Mutations in a nanobody designed against a peptidase C39-like protein

The target was a peptidase C39-like domain-containing protein from Bacillota.

Target sequence, possibly a single domain: MRNVIDVPYLDQSVRYPTGCESVSAVMLLRYLGYEMSVDEFIEQYLDRQEFELREGELYGPDPTKYFCGSPYDEESFGCYAPVITQALKKAIGEMYEVLDLTGTEIKTLQTEYIDKGMPVILWACINMREPITGPQWKLKNSGEVFTWISNEHCMLLIGYDEEGYYFNDPYENNGVIRYPKEIVEDRYKAQHMQAVAVKKK

Starting nanobody, numbered sequentially along the chain: EVQLVESGGGVVQPGGSLRLSCAASGFTFSDYIMSWVRQAPGKGPEWVSSISRKRIPALYADSVKGRFTISRDNSKNTLYLQMNSLRPEDTALYYCAKEILGYPIPDYSSQGTLVTVSS

Predicted structure:
């Protein structure tokens, strides 16, 4: 039996079709007592870049450095944990520490964060659908080929029980939803084991 | 209800060509990014190509660039994939997919269309 942390829910579907990371981050900020809209988070703190063509080749941003496109644009992609880490560092006061937990086993997220009342921003897949390899683009800074893992999604991990993990899932008013542990672990691994938390100093 | 029906697959020799079609119904086709996804035996699904509704350039997996061309005819609610210079590693079930929020959603109730490239 498990704790489910009471975090105010926000839905992404009306204004933020690709903004799952930003909406999840704002849910965490509101849990910590910050009065911030998703628009404020995106406009003031989220680093982002657009795609461009160079000599017939598609070039785009590194998702560890920038949100790839715009969270307001349904034809955009997303961003990875470092981008959200930097955005949160800009947004919060010095009483908190922002932790990029990429590579941390989900069981450790349970014991070191969830059990201690700390929600975790976690990358997995929309409705836990299977990941799809691709699309690809060349990185603007290096020209190296980057491969996106489609069905990328970001939610706020808020609890667990013997059978599953509980999330505030901003996709299409999913609300507080439980997904089976084995599936969550697989999708988390497929999206590079990305997680972000905020801790009192 | 959303339906996507693929056709045009078959058996072809290496270096050959095929043109796949996907007939769409149950949604406003012109409002969506459309994609081709393939799944080789024993492997996970792999994105092949996407085409946007907004004249943004079509995107291709590195493994098919220069050989495959995605197109769409919004008046016929149809998506196409012209496949040239086919290789044995292109052998797979091909599905079309409607993209929502930056990811493809294949119609798993469809059979897909099988492409087999063998000598």
């Amino acid at each position: 039996m498990r704790n489910v942390i009471d975090v105010p829910y926000l839905d992404q579907s009306v204004r933020y079709p690709t903004g799952c990371e930003s909406v999840s981050a704002v849910m965490l900020l509101r849990y910590l007592g910050y009065e911030m809209s998703v628009d404020e988070f995106i406009e003031q703190y989220l680093d982002r870049q657009e795609f461009e063509l160079r000599e017939g080749e598609l070039y785009g941003p590194d998702p560890t450095k920038y949100f790839c496109g715009s969270p307001y644009d349904e034809e955009s992609f997303g961003c990875y944990a470092p981008v959200i880490t930097q955005a949160l560092k800009k947004a919060i006061g010095e009483m908190y520490e922002v932790l990029d937990l990429t590579g941390t086993e989900i069981k450790t997220l349970q014991t070191e964060y969830i059990d201690k009342g700390m929600p975790v921003i976690l990358w997995a897949c929309i409705n836990m659908r299977e990941p799809i390899t691709g699309p690809q683009w060349k990185l603007k800074n290096s020209g190296e080929v980057f491969t996106w893992i489609s069905n990328e999604h970001c939610m706020l991990l808020i609890g667990y029980d013997e059978e599953g993990y509980y999330f505030n899932d901003p996709y299409e008013n999913n609300g507080v939803i439980r997904y089976p542990k084995e599936i969550v672990e697989d999708r988390y691994k497929a999206q590079h084991m990305q997680a972000v938390a905020v801790k009192k100093k | 209800e959303v339906q996507l029906v693929e056709s045009g697959g078959g058996v072809v020799q290496p270096g050959g060509s095929l043109r796949l079609s996907c007939a769409a119904s149950g949604f406003t086709f012109s409002d969506y990014i459309m994609s081709w996804v393939r799944q080789a035996p024993g492997k996970g699904p792999e994105w092949v190509s996407s085409i946007s509704r907004k004249r943004i350039p079509a995107l291709y997996a590195d493994s098919v660039k220069g050989r495959f061309t995605i197109s769409r005819d919004n008046s016929k609610n149809t998506l196409y994939l012209q496949m040239n210079s086919l290789r044995p590693e292109d052998t797979a079930l091909y599905y079309c997919a409607k993209e929502i929020l930056g990811y493809p959603i294949p119609d798993y109730s469809s059979q897909g269309t099988l492409v087999t490239v063998s000598s």

All structures and binding outcomes were predicted from modeled complexes, and none was measured.

Round 1 combined p.Arg53Lys and p.Leu101Met. In the starting binder, Arg53 formed salt bridges with target Glu74 and Glu75, and Leu101 lay against target Pro17 and Tyr171. Upon mutation, the complex was predicted to form more readily, and this variant became the current lead. Lys53 kept only the Glu74 bridge, while Met101 retained both leucine contacts and added target Thr18 and Ile126. The longer, flexible methionine may have fitted this surface better, but neither mutation was tested alone.

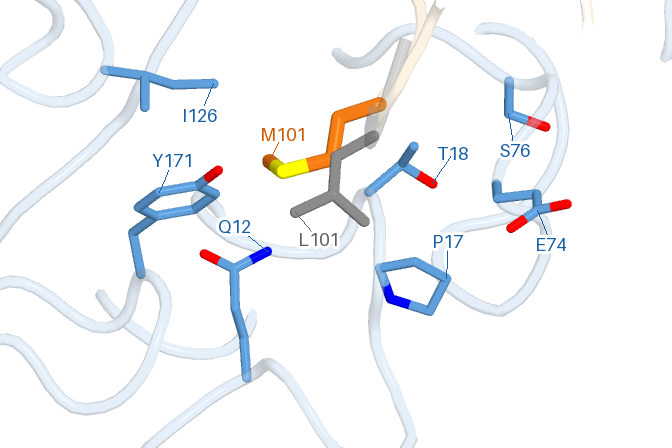
p.Leu101Met near target Pro17, Thr18, Ile126 and Tyr171, with the old side chain gray, the new one orange and target residues blue. These views use one predicted model apiece and draw its polar contacts as dashes; the discussion ignores those that don't recur across predictions.

Round 2 introduced p.Pro104Ile, where proline only grazed target Ile132 and Ser150. The change was predicted to be strongly stabilizing for binding and was carried forward. Ile104 settled against both residues and made a backbone hydrogen bond to target Asn151. Binder Tyr103 left target Ser150 and gained a hydrogen bond to target His153. Isoleucine probably helped by offering more nonpolar surface and a less constrained backbone.

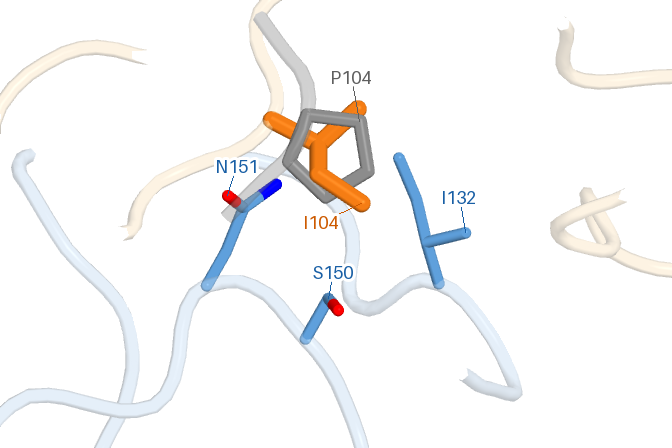
p.Pro104Ile beside target Ile132, Ser150 and Asn151.

Round 3 paired p.Tyr103Lys with p.Pro106Ile. Tyr103 contacted target Ile126, Asn151, His153 and Tyr171, and Pro106 touched target Ile132. Given both mutations, the binder was expected to bind worse than the current lead. Ile106 kept the proline's contact, whereas Lys103 lost target His153 and Tyr171 and hydrogen-bonded to the backbone of target Glu152. Loss of the aromatic ring was a plausible cause, though not isolated here.

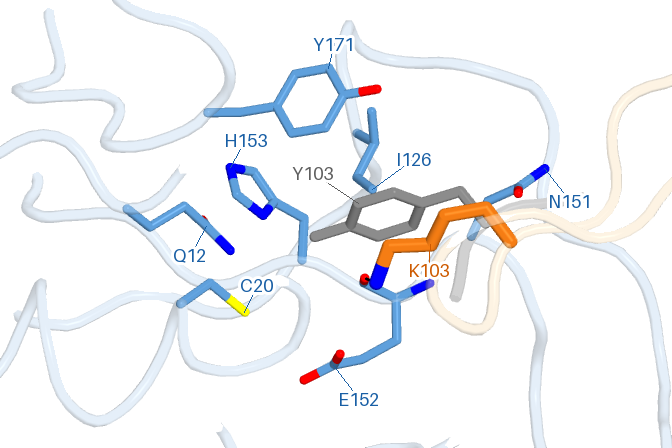
p.Tyr103Lys among target Ile126, Asn151, Glu152, His153 and Tyr171.

Round 4 combined p.Met101Gly and p.Tyr103Lys. In the current lead, Met101 touched target Gln12, Ser13, Pro17 and Tyr171, and Tyr103 was hydrogen-bonded to target His153. Modeling suggested that the pair left recognition essentially unchanged, and it was not adopted. Gly101 exchanged the methionine contacts for a backbone-to-backbone hydrogen bond with target Glu74, while Lys103 met target Ile126 and the Glu152 backbone. Binder Lys65 gained a salt bridge to target Glu57, so gains may have balanced losses.

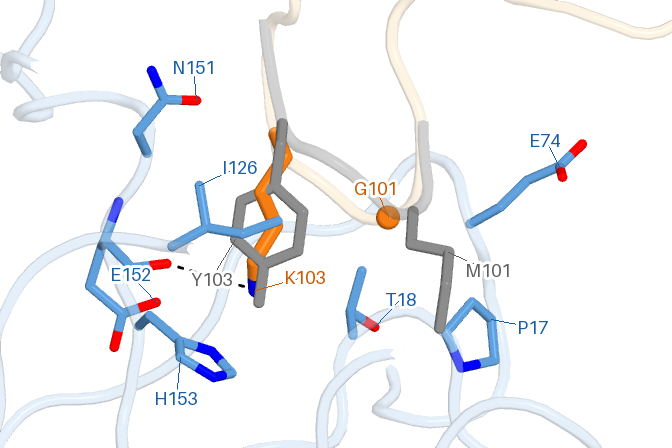
p.Met101Gly and p.Tyr103Lys with target Pro17, Glu74, Ile126 and Glu152.

Round 5 tested p.Tyr103Lys alone, replacing the ring that met target Ile126, Asn151, His153 and Tyr171. Predicted target engagement was reduced relative to the current lead. Lys103 kept only Ile126 of those partners, adding a salt bridge and a hydrogen bond with target Glu152. The charge pair apparently could not replace tyrosine's broad face and hydroxyl, which also implied that Gly101 had compensated in round 4.

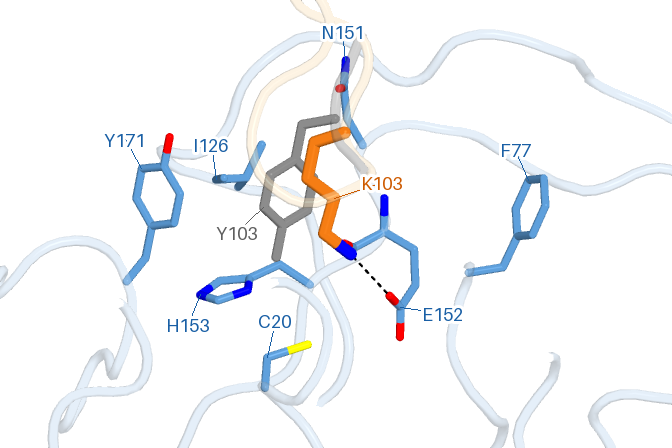
p.Tyr103Lys with target Ile126, Glu152, His153 and Tyr171.

Round 6 introduced p.Ile100Asn at a residue in marginal contact with target Tyr171 and Glu172. With it in place, predicted binding was weaker than for the current lead. Asn100 merely brushed target Glu74. Such faint contacts did not explain the loss, although isoleucine may have supported the shape of the binder loop.

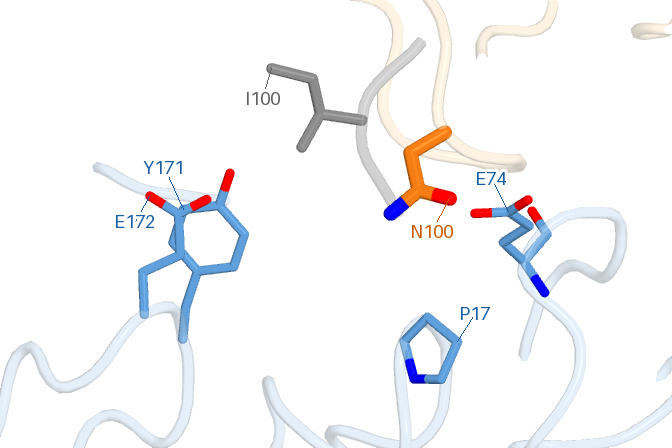
p.Ile100Asn near target Glu74, Tyr171 and Glu172.

Round 7 tested p.Pro106Ile alone, where proline rested on target Ile132. Upon mutation, the complex was predicted to form about as readily, and the current lead was retained. Ile106 made the same contact, suggesting that either nonpolar residue sufficed and that Lys103 had caused the loss in round 3.

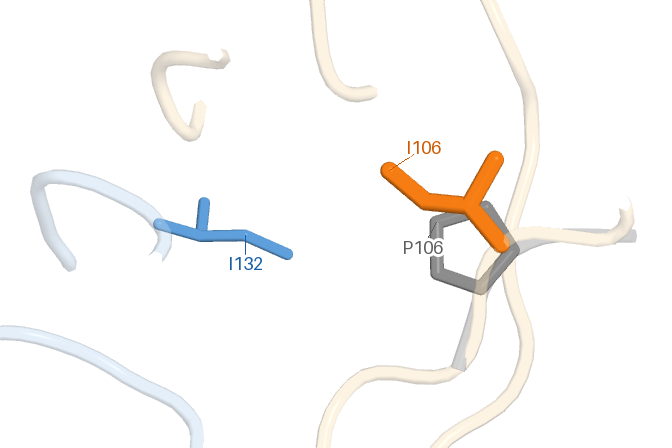
p.Pro106Ile beside target Ile132.

Round 8 combined p.Pro57Leu and p.Tyr103Lys. Pro57 lay against target Leu53, and Tyr103 occupied its site around target Ile126 and His153. The pair was computed to be strongly destabilizing for binding. The binder could not be placed reliably, so no new contacts were assigned. The loss exceeded that from Lys103 alone, pointing to an added cost at position 57.

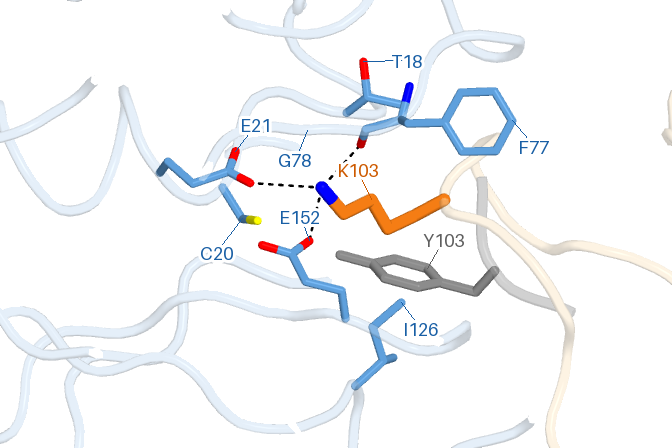
p.Tyr103Lys with target Cys20, Phe77, Ile126 and Glu152.

Round 9 paired p.Ser52Arg with p.Ile100Asn. Ser52 hydrogen-bonded to target Glu75, and Ile100 skimmed target Tyr171 and Glu172. Given these changes, the binder was expected to bind worse. Arg52 engaged target Glu75 through a salt bridge and a hydrogen bond to its backbone, and Asn100 hydrogen-bonded to target Glu172. Binder Tyr103, however, lost its bond to target His153. Asn100 had been unfavorable alone, so the arginine's share was unclear.

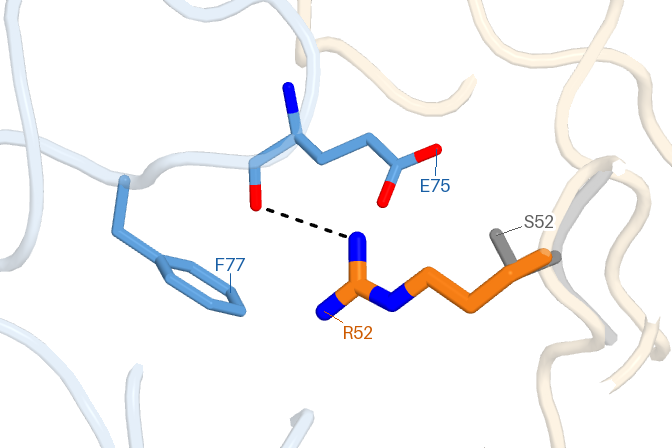
p.Ser52Arg near target Glu75 and Phe77.

Round 10 introduced p.Pro57Ile at the contact with target Leu53. Modeling suggested that it greatly hindered recognition. Ile57 found no consistent partner on the target. Proline's compact ring, or the backbone shape it imposed, probably mattered more than nonpolar character alone.

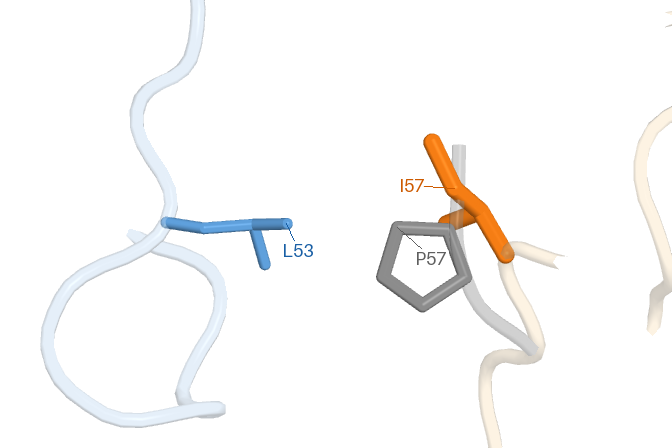
p.Pro57Ile with target Leu53.

Round 11 tested p.Met101Val, shortening the side chain that reached target Gln12, Ser13, Pro17 and Tyr171. Predicted engagement fell below that of the current lead. Val101 instead touched target Glu75, Ser76 and Phe77 and formed a backbone-to-backbone hydrogen bond with Glu74, while binder Tyr103 lost its bond to target His153. Because glycine had been tolerated alongside Lys103, lost reach seemed an incomplete explanation, and valine's branching near the backbone may have displaced the loop.

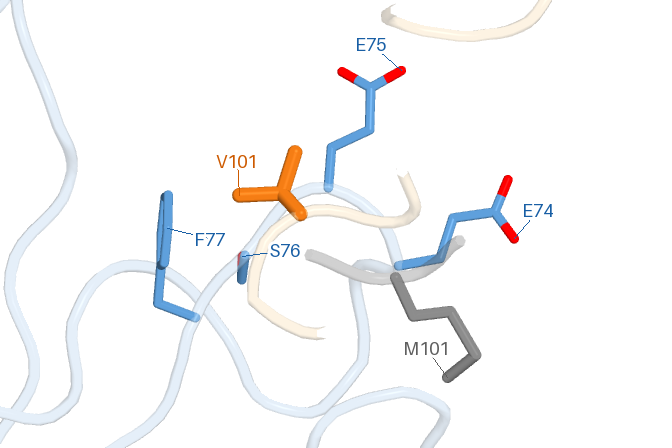
p.Met101Val near target Glu74, Glu75, Ser76 and Phe77, with the old binder laid onto the new pose.

Round 12 introduced p.Ile104Leu, where isoleucine contacted target Ile132 and Ser150 and bonded through its backbone to Asn151. With leucine in place, modeled binding was weaker. Leu104 preserved all these interactions, but binder Pro106 lost contact with target Ile132. Moving the side-chain branch may have disturbed the fit around their shared partner.

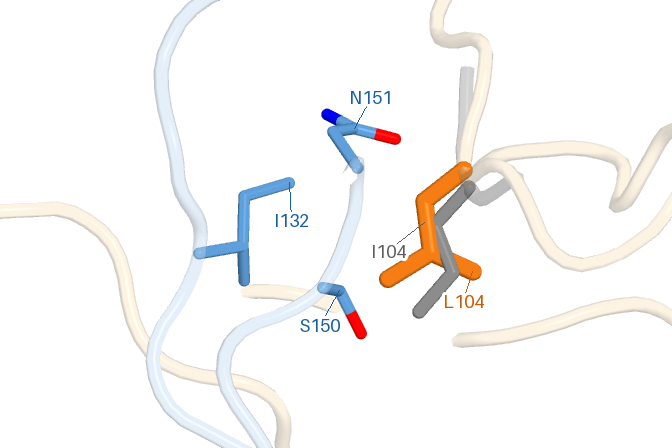
p.Ile104Leu beside target Ile132, Ser150 and Asn151.

Round 13 tested p.Ile33Leu at a residue lying against target Glu75. Upon mutation, the complex was predicted to form far less readily. Leu33 still touched Glu75, but binder Val37 parted from target Ile132. The binder may have shifted, although the contacts did not account for so large a loss.

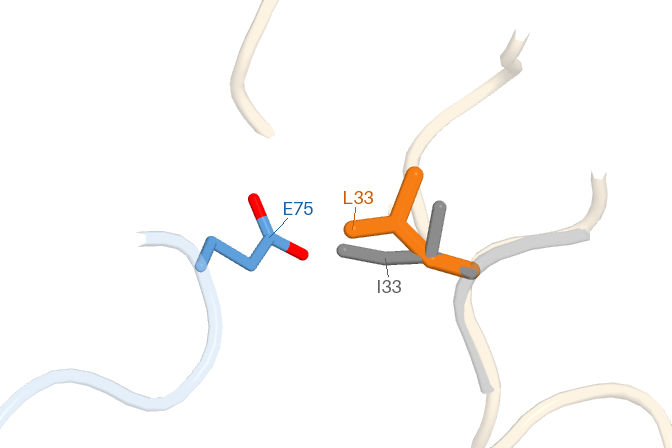
p.Ile33Leu beside target Glu75.

Round 14 introduced p.Pro57Met, again replacing the proline next to target Leu53. The prediction was a large destabilization of binding. Met57 touched target Leu58 instead. Flexible and branched replacements had now both fared poorly, consistent with a need for proline's particular geometry.

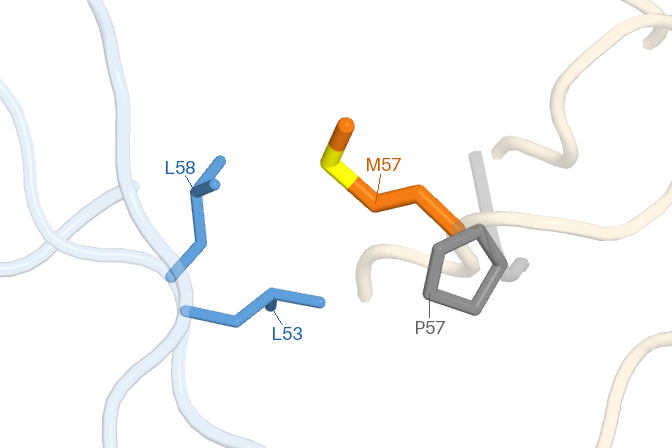
p.Pro57Met with target Leu53 and Leu58.

Round 15 tested p.Phe29Val at a position without persistent target contact. Given this mutation, the binder was expected to bind better, and it became the current lead. Val29 also stayed off the interface, but binder Arg55 now lay against target Glu75 and hydrogen-bonded to its backbone. The benefit was presumably indirect, with the smaller residue letting neighboring loops settle differently.

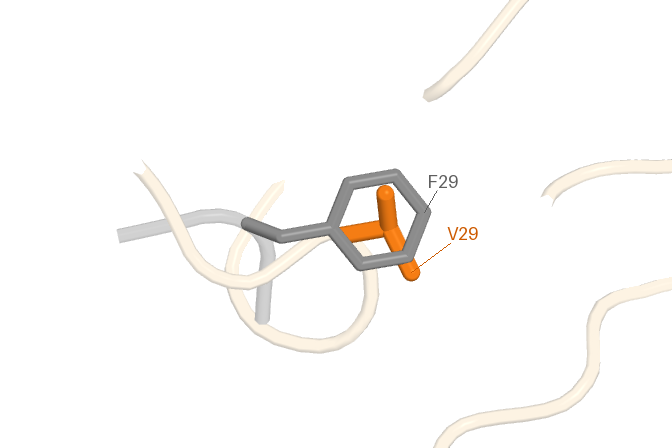
p.Phe29Val, with no target residue near enough to be drawn.

Round 16 combined p.Ser52Arg and p.Tyr103Lys, whose original residues hydrogen-bonded to target Glu75 and His153, respectively. Modeling suggested that the pair hindered recognition. Arg52 formed a salt bridge with target Glu75 and bonded to its backbone, while binder Arg55 lost its newly gained contacts there. Lys103 kept target Ile126, Asn151 and Tyr171 but not His153, and binder Met101 left target Ser13. Either mutation could have contributed.

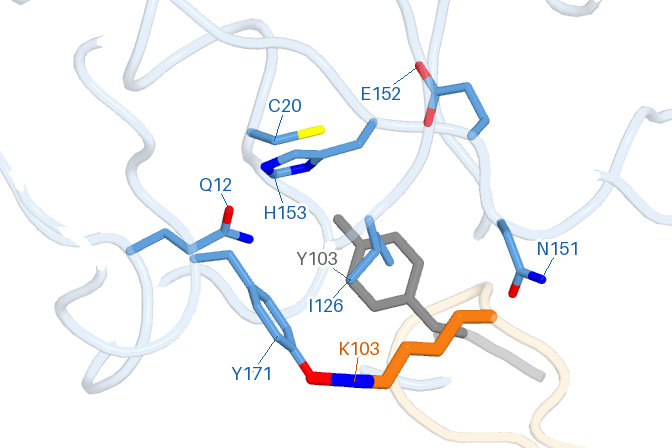
p.Tyr103Lys among target Ile126, Asn151, His153 and Tyr171.

Round 17 tested p.Ser52Arg alone, replacing the serine bonded to target Glu75. Predicted engagement was reduced relative to the current lead. Arg52 again made the salt bridge and backbone hydrogen bond, and binder Arg55 again lost its hydrogen bond and close fit to Glu75. The two arginines probably competed for one glutamate, whereas serine left room for both binder residues.

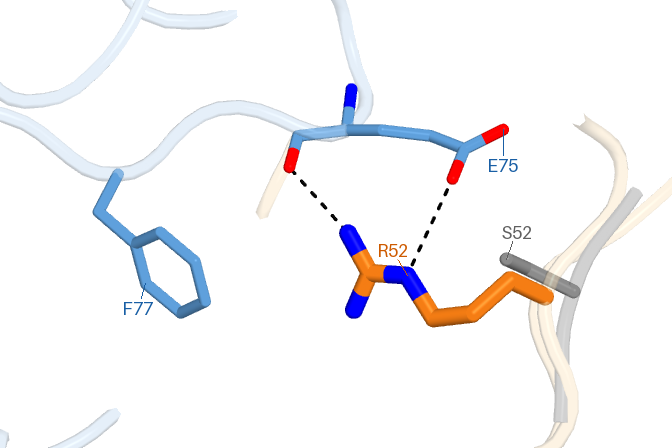
p.Ser52Arg with target Glu75 and Phe77.

Round 18 revisited p.Pro106Ile at the contact with target Ile132. With it in place, predicted binding was about the same, and it was not adopted. Ile106 kept that contact and binder Ile105 gained one with target Arg129, perhaps offsetting the loss of binder Arg55's hydrogen bond and close fit to target Glu75.

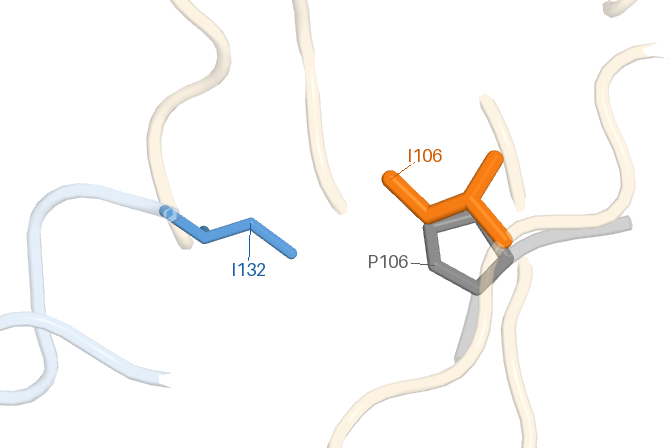
p.Pro106Ile next to target Ile132.

The best design came from round 15 and carried p.Phe29Val, p.Arg53Lys, p.Leu101Met and p.Pro104Ile. It was predicted to bind far better than the starting nanobody, with moderate confidence in the modeled interface.

Its sequence was: EVQLVESGGGVVQPGGSLRLSCAASGFTVSDYIMSWVRQAPGKGPEWVSSISKKRIPALYADSVKGRFTISRDNSKNTLYLQMNSLRPEDTALYYCAKEIMGYIIPDYSSQGTLVTVSS

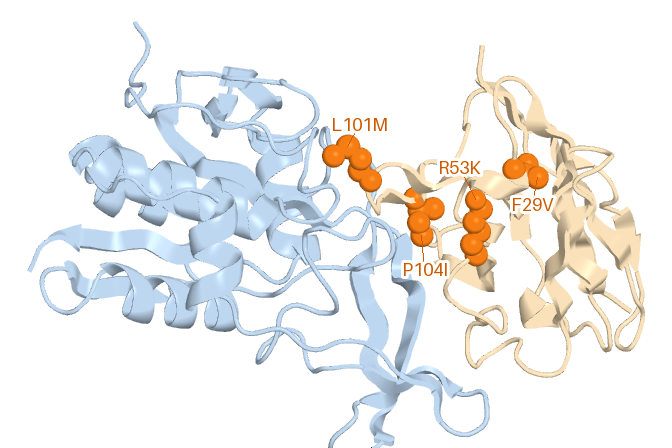
The final complex, with the target pale blue, the binder pale orange and side chains that differ from the start as orange spheres.

Overall, the predictions favored nonpolar binder residues around target Ile132: Val37, Pro45, proline or isoleucine at 106, and especially Ile104, which gave the largest gain. Binder Pro45 and Trp47 added backbone hydrogen bonds to target Thr133. Tyrosine was preferred over lysine at 103, where it spanned target Ile126, Asn151 and Tyr171 and bonded to His153. Met101 fitted the target surface around Pro17 and Tyr171, although its benefit was never separated from that of Lys53. Around target Glu75, the favored arrangement was binder Ile33, a small hydrogen-bonding Ser52 and a positively charged Arg55, apparently assisted by Val29 from outside the interface.

The predictions most strongly disfavored replacing binder Pro57, which met target Leu53, and placing leucine at 33. They also disfavored arginine at 52, asparagine at 100, valine at 101 and leucine at 104. In these models, side-chain shape and the preservation of neighboring contacts appeared to matter more than an added salt bridge.